User: The target is a bacterial DUF4258 domain-containing protein, possibly just one domain of it, and the binder is a nanobody.

Target sequence: MRKYVLSSHAKTVITERSIKTEWLEQVFAKPDKLDADPDDPDLKHAFGRIAEHGNRVLRVVYNDSVRPIMIVTVYFDRGMRNKP

Starting design: QVQLVESGGGLVQAGGSLRLSCAASGSISDYNSMGWYRQAPGKERELVAAIYSGGTTKYADSVKGRFTISRDNAKNTVYLQMNSLKPEDTAVYYCNFRPLIFTPDGIPTGDYWGKGTPVTVSS

How does the design sit on the target?

Model: All structures and binding outcomes here are computed, not measured. Numbering runs sequentially along each chain, not by an antibody scheme.

In CDR1, Asp30 lies against the target's Ser7 and Met70 and hydrogen-bonds to its Ser8. Tyr31 hydrogen-bonds to target Asp40 and rests on Leu43, Asn63 and Val72. CDR2 meets an acidic target loop: Tyr52 lies along Asp39, Asp40 and Pro41, while the Gly54 backbone and Thr56 hydrogen-bond to Asp42. In CDR3, Ile101 and Phe102 touch the target's helical His9, with Phe102 also reaching Thr73 on a strand.

User: What does Pro104Val do in CDR3, where the proline leans on the target's Arg17?

Model: It is predicted to be tolerated, with no real gain, so the starting design remains the current lead. Valine touches target Val13 as well as Arg17, while hydrogen bonds to the acidic loop are both gained and lost. The proline ring seems dispensable here.

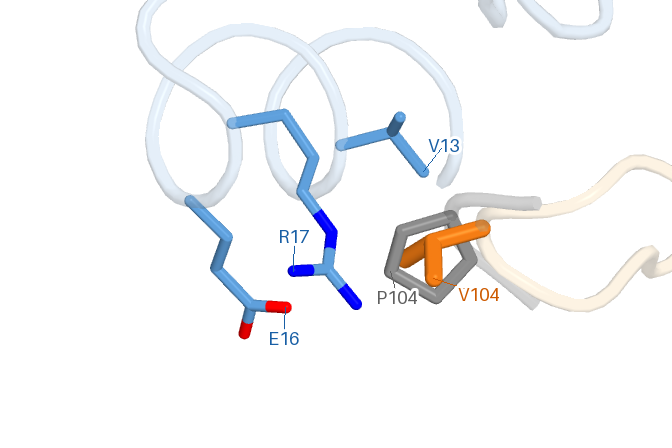
Pro104Val beside target Val13, Glu16 and Arg17, with the old side chain gray, the new one orange and target residues blue. The close-ups each come from a single predicted structure, whose polar contacts are dashed; the description keeps to bonds found in a majority of the models.

User: And Gly54Arg, at the CDR2 glycine whose backbone bonds to target Asp42?

Model: That variant is less likely to bind, by the model. It has no reliable placement, so there are no new contacts to interpret. Arginine might seem suited to an acidic loop, but glycine allows backbone angles that other residues resist, and this turn may need them.

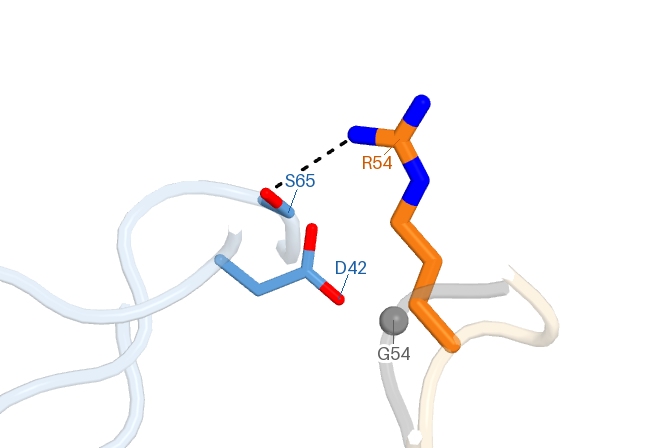
Gly54Arg with target Asp42 and Ser65.

User: What if the proline against target Arg17 changes by Pro104Thr?

Model: The predicted effect is neutral, and the current lead stays. Threonine keeps the contact and adds a hydrogen bond to Arg17, which apparently is not enough to matter.

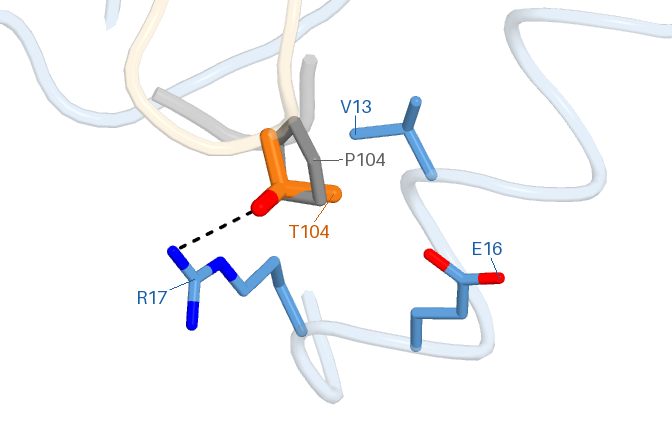
Pro104Thr with target Val13, Glu16 and Arg17.

User: How does Tyr31His fare? That tyrosine bonds to target Asp40 and touches Leu43, Asn63 and Val72.

Model: It is predicted to be strongly advantageous, and the variant becomes the current lead. Histidine hydrogen-bonds to target Asn63 and lies against Met70. In CDR2, Ser53 gains a hydrogen bond to Asn63 and the Gly55 and Thr56 backbones bond to Asp42, though Tyr52 loses its bond to the Asp39 backbone. A smaller ring may let the loops settle more comfortably. The new Asp42 bonds also appear with Pro104Val, so they alone are unlikely to explain the gain.

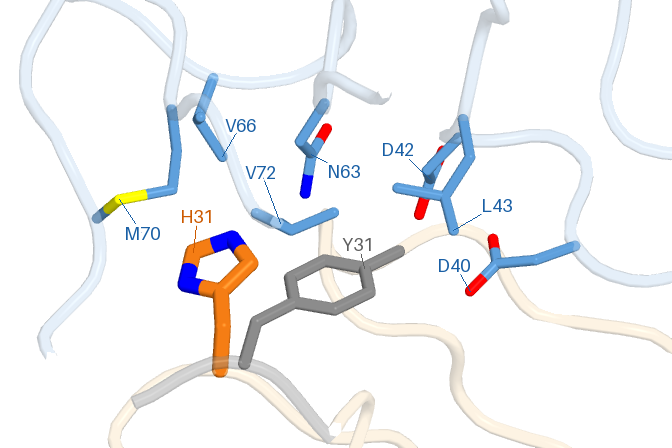
Tyr31His among target Asp40, Asp42, Leu43, Asn63, Val66, Met70 and Val72.

User: With His31 in place, what does Gly54Arg do to the glycine next to target Asp42?

Model: Here it is predicted to be severely damaging, and again the binder finds no dependable pose. The same direction in both backgrounds suggests that this turn needs glycine's flexibility or lacks room for a long side chain.

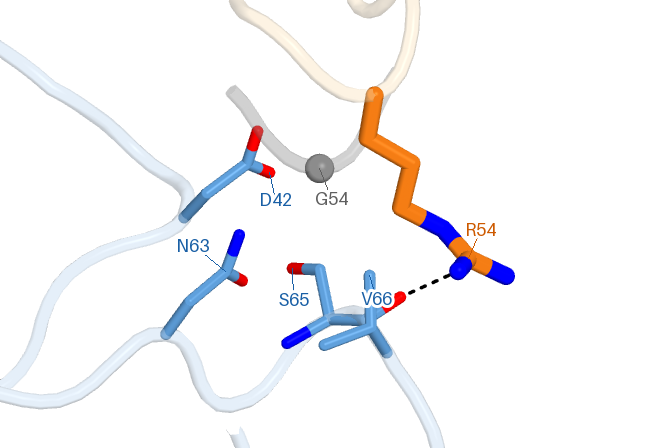
Gly54Arg with target Asp42, Asn63, Ser65 and Val66.

User: What about His31Val/Pro104Asp? The histidine contacts target Asn63 and Met70, and the proline contacts Arg17.

Model: By the model, this variant is more likely to bind, and both edits carry forward in the current lead. Val31 nestles against target Ser7 and Met70, and Asp104 forms a salt bridge with Arg17. The binder's Phe102 and Thr103 backbones also gain hydrogen bonds to that arginine. A compact hydrophobic residue at 31 and an acid facing a positive charge are both plausible benefits, but neither edit is isolated.

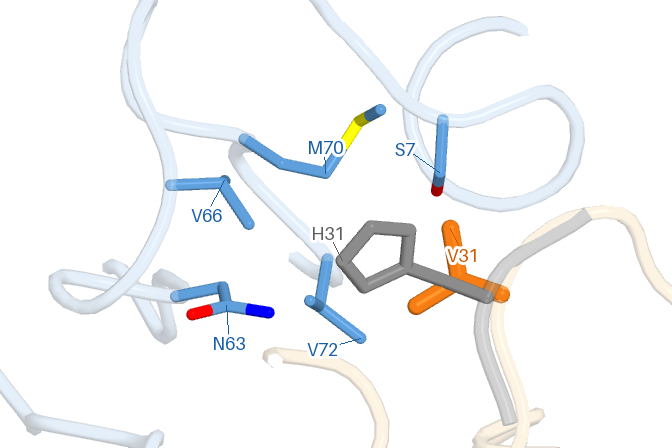
His31Val with target Ser7, Asn63, Val66, Met70 and Val72.

User: Take Val31Thr/Phe102Thr. Val31 touches target Ser7 and Met70, while Phe102 covers Val72 and Thr73 and bonds through its backbone to His9 and Arg17.

Model: The pair is predicted to be damaging. Thr31 now touches target Val72. Thr102 keeps the backbone bonds and hydrogen-bonds to Thr73, but no longer covers Val72. The new polar bond probably fails to repay the lost hydrophobic surface, though either edit could be responsible.

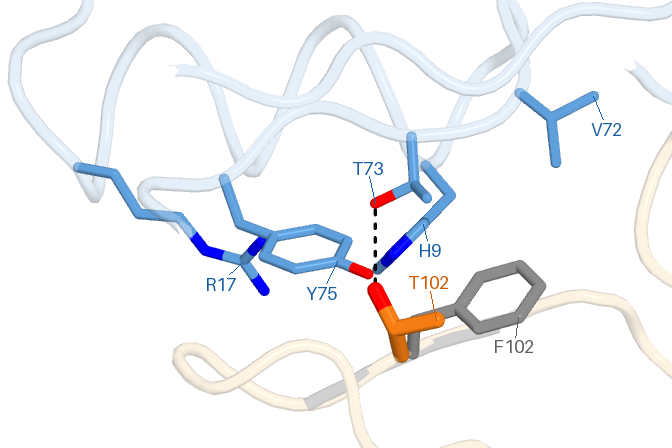
Phe102Thr with target His9, Arg17, Val72, Thr73 and Tyr75.

User: And Phe102Leu alone, replacing that ring over target Val72 and Thr73?

Model: Binding becomes far less likely, by the model. Leucine touches target Thr73 and Tyr75, and the backbone bonds to His9 and Arg17 disappear. Its CDR3 neighbours suffer too: Ile101 leaves His9, Thr103 loses its bond to Arg17, and Asp104 no longer rests against that arginine. Hydrophobicity alone seems insufficient, and the broad, flat ring may set the position of the whole loop.

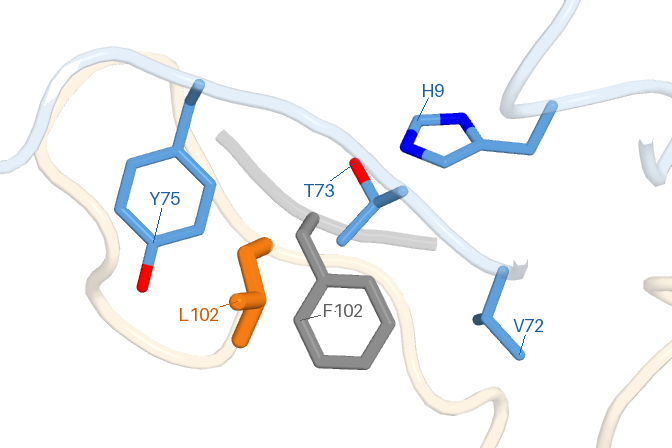
Phe102Leu with target His9, Val72, Thr73 and Tyr75.

User: What happens with Leu100Ala/Asp104Pro? Leu100 only grazes target His9, Asp40, Leu43 and Val72, and Asp104 pairs with Arg17.

Model: The prediction is that it is damaging. Ala100 makes only faint contacts. Pro104 sits at target Arg78 instead, with a hydrogen bond between their backbones, and the binder's Phe102 loses its bond to His9 and meets His45. CDR3 appears to shift, which could reflect the missing salt bridge, the smaller residue at 100, or both.

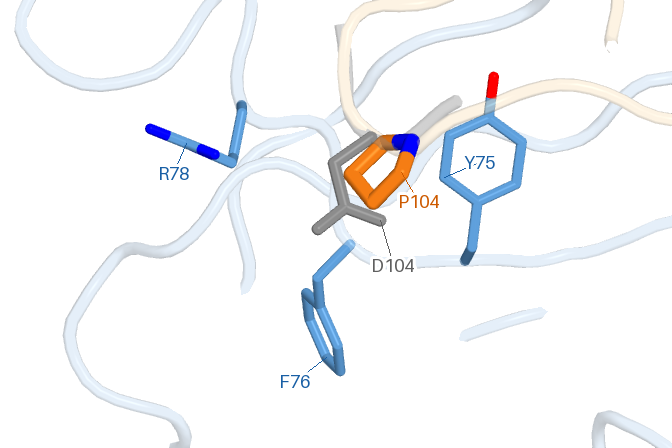
Asp104Pro with target Tyr75, Phe76 and Arg78, the old binder overlaid on the new pose.

User: Further along CDR3, Asp105 has a salt bridge to target Arg78 and Gly106 brushes Tyr75. What does Asp105Asn/Gly106Leu do?

Model: It is predicted to be very damaging. Asn105 still touches Arg78 but cannot pair charges with it, and Leu106 gains little contact with Tyr75. Farther away, the binder's Val31 loses target Met70 and its Ile101 loses His9. Losing either the charge or the flexible glycine might disturb the fit, and this variant cannot separate them.

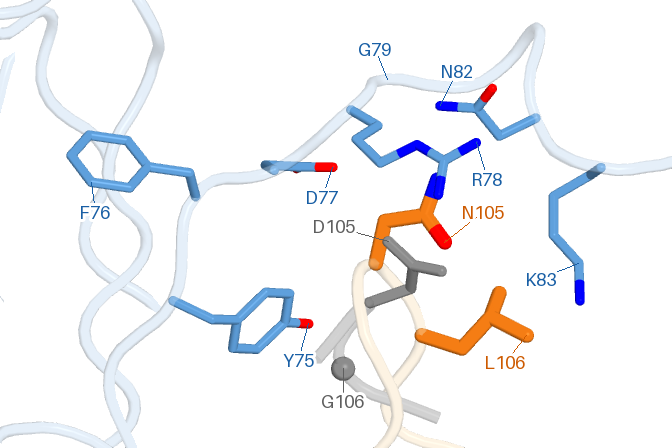
Asp105Asn/Gly106Leu with target Tyr75, Phe76, Asp77, Arg78, Gly79, Asn82 and Lys83.

User: What about Pro108Tyr, at a CDR3 proline with no lasting target contact?

Model: This edit is predicted to be advantageous and joins the current lead. Tyrosine makes no lasting contact either. Elsewhere, Val31 reaches target Leu43 and Ser53 bonds to Asp40, while Asp30 lets go of Ser7 and Ser8. Those Ser53 bonds also occur in several poorer variants, so the contacts do not really explain the gain. Replacing proline may change the shape CDR3 prefers.

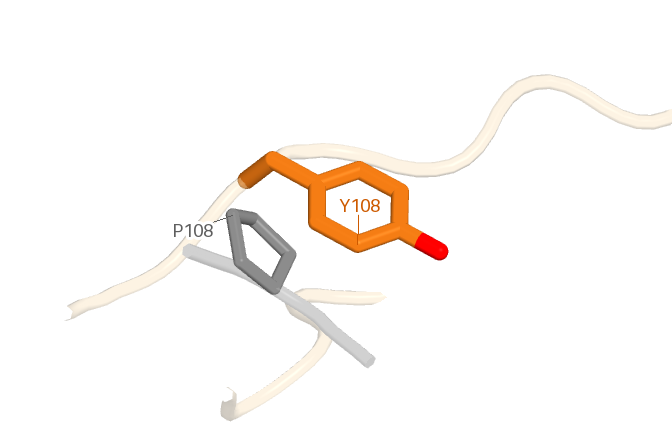
Pro108Tyr, with no target residue near enough to draw.

User: In CDR2, Thr56 bonds to target Asp42 through both side chain and backbone. How does Thr56Ile compare?

Model: The model makes this variant less likely to bind. Isoleucine keeps the backbone bond and lies against target Pro41 and Asp42, but has no hydroxyl to offer. A nonpolar group beside a carboxylate is probably a poor trade, even though the binder's Ser53 adds a backbone bond to Asp42.

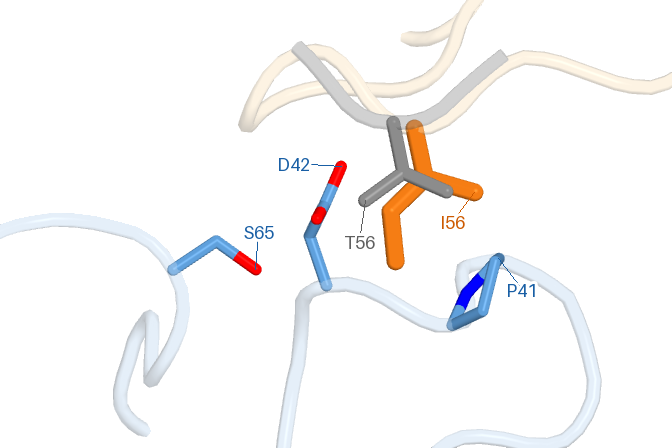
Thr56Ile with target Pro41, Asp42 and Ser65.

User: And Gly106Ile, at the glycine that skims target Tyr75?

Model: A large drop in the likelihood of binding is predicted. Ile106 finds no stable contact, the neighbouring Ile107 moves from target Val61 to Tyr75, and Thr103 loses its backbone bond to Arg17. Glycine probably permits a bend that bulky residues distort, which would also fit the variant containing Gly106Leu.

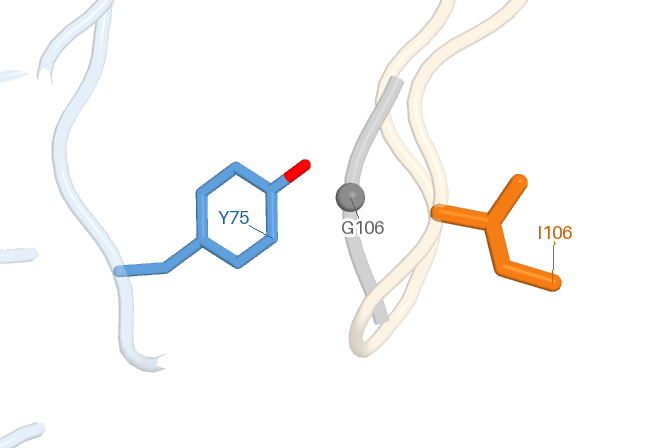
Gly106Ile with target Tyr75.

User: What does Asn32Lys do in CDR1, where the asparagine has no consistent target contact?

Model: It is predicted to be tolerated, without displacing the current lead. Lysine makes only glancing contact with target Asp40, probably too little for the opposite charges to help.

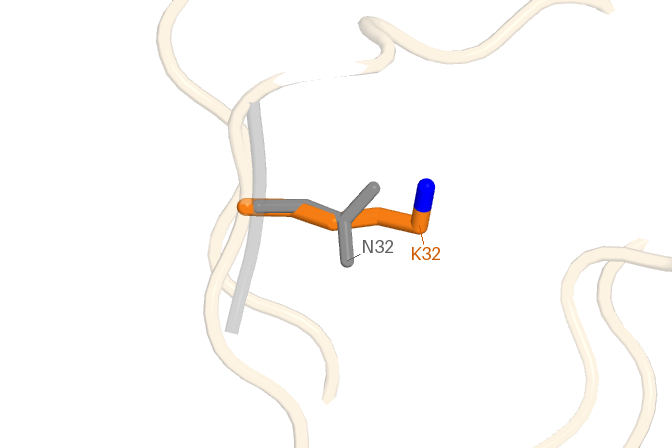
Asn32Lys, with no target residue close enough to show.

User: What about Asp105Tyr, at the aspartate paired with target Arg78?

Model: The variant is about as likely to bind as the current lead, by the model, and is not carried forward. Tyrosine only brushes target Tyr75 and Arg78, so the salt bridge appears dispensable. That points toward the glycine replacement as the main problem in Asp105Asn/Gly106Leu, although the backgrounds differ.

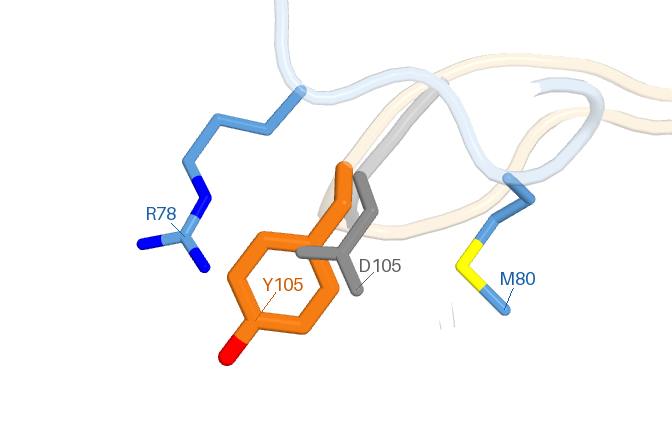
Asp105Tyr with target Arg78 and Met80.

User: How does Val31Leu/Tyr52Leu fare? Val31 now rests on target Leu43 and Val72, and Tyr52 on Asp40 and Pro41.

Model: Together the edits are predicted to be highly damaging, and no trustworthy pose emerges. Leucine may fit poorly at 31, or may fail to replace an aromatic face against the target's proline at 52. Their effects cannot be separated.

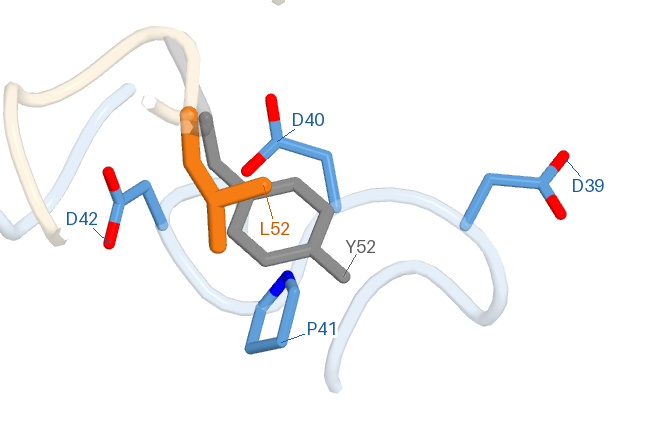
Tyr52Leu with target Asp39, Asp40, Pro41 and Asp42.

User: Which design is best overall?

Model: It is the current lead, carrying Tyr31Val/Pro104Asp/Pro108Tyr relative to the start. By the model it is far more likely to bind than the starting design, and its interface is confidently predicted.

Final design: QVQLVESGGGLVQAGGSLRLSCAASGSISDVNSMGWYRQAPGKERELVAAIYSGGTTKYADSVKGRFTISRDNAKNTVYLQMNSLKPEDTAVYYCNFRPLIFTDDGIYTGDYWGKGTPVTVSS

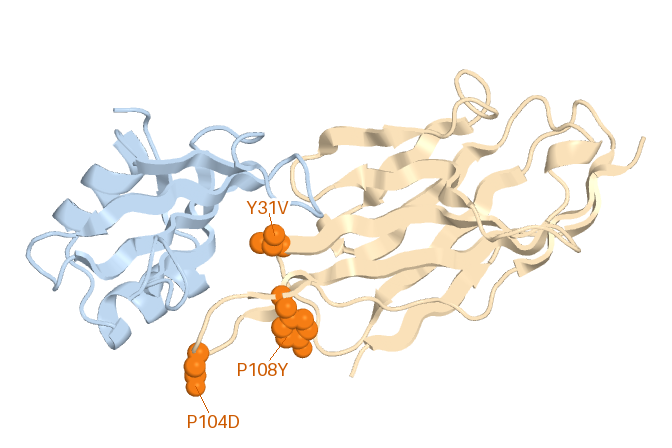
The whole final complex, with the target pale blue, the binder pale orange and side chains that differ from the start as orange spheres.

User: So what does this target want from a binder?

Model: At the target's acidic loop, the predictions favor a CDR2 rich in hydrogen-bond donors: Ser53 toward Asp40, and the backbones of Gly54, Gly55 and Thr56, plus the Thr56 hydroxyl, toward Asp42. Tyr52 lies against target Pro41, and in CDR3, Thr109 bonds to target Asp39.

Over the target's strands, they favor a compact residue at binder position 31, with valine meeting Leu43 and Val72, and phenylalanine at 102 spanning Val72, Thr73 and the helical His9. Ile107 covers target Val61, and the Thr103 backbone holds target Arg17. Aspartate at 104 belongs to a favored pair of edits, though its salt bridge is not a steady feature of the final model. Tyrosine is preferred to proline at 108 without direct contact, and positions 32 and 105 have some latitude.

The predictions disfavor bulky replacements for Gly54 or Gly106, a smaller nonaromatic residue in place of Phe102, and a hydrophobic substitute for the Thr56 hydroxyl.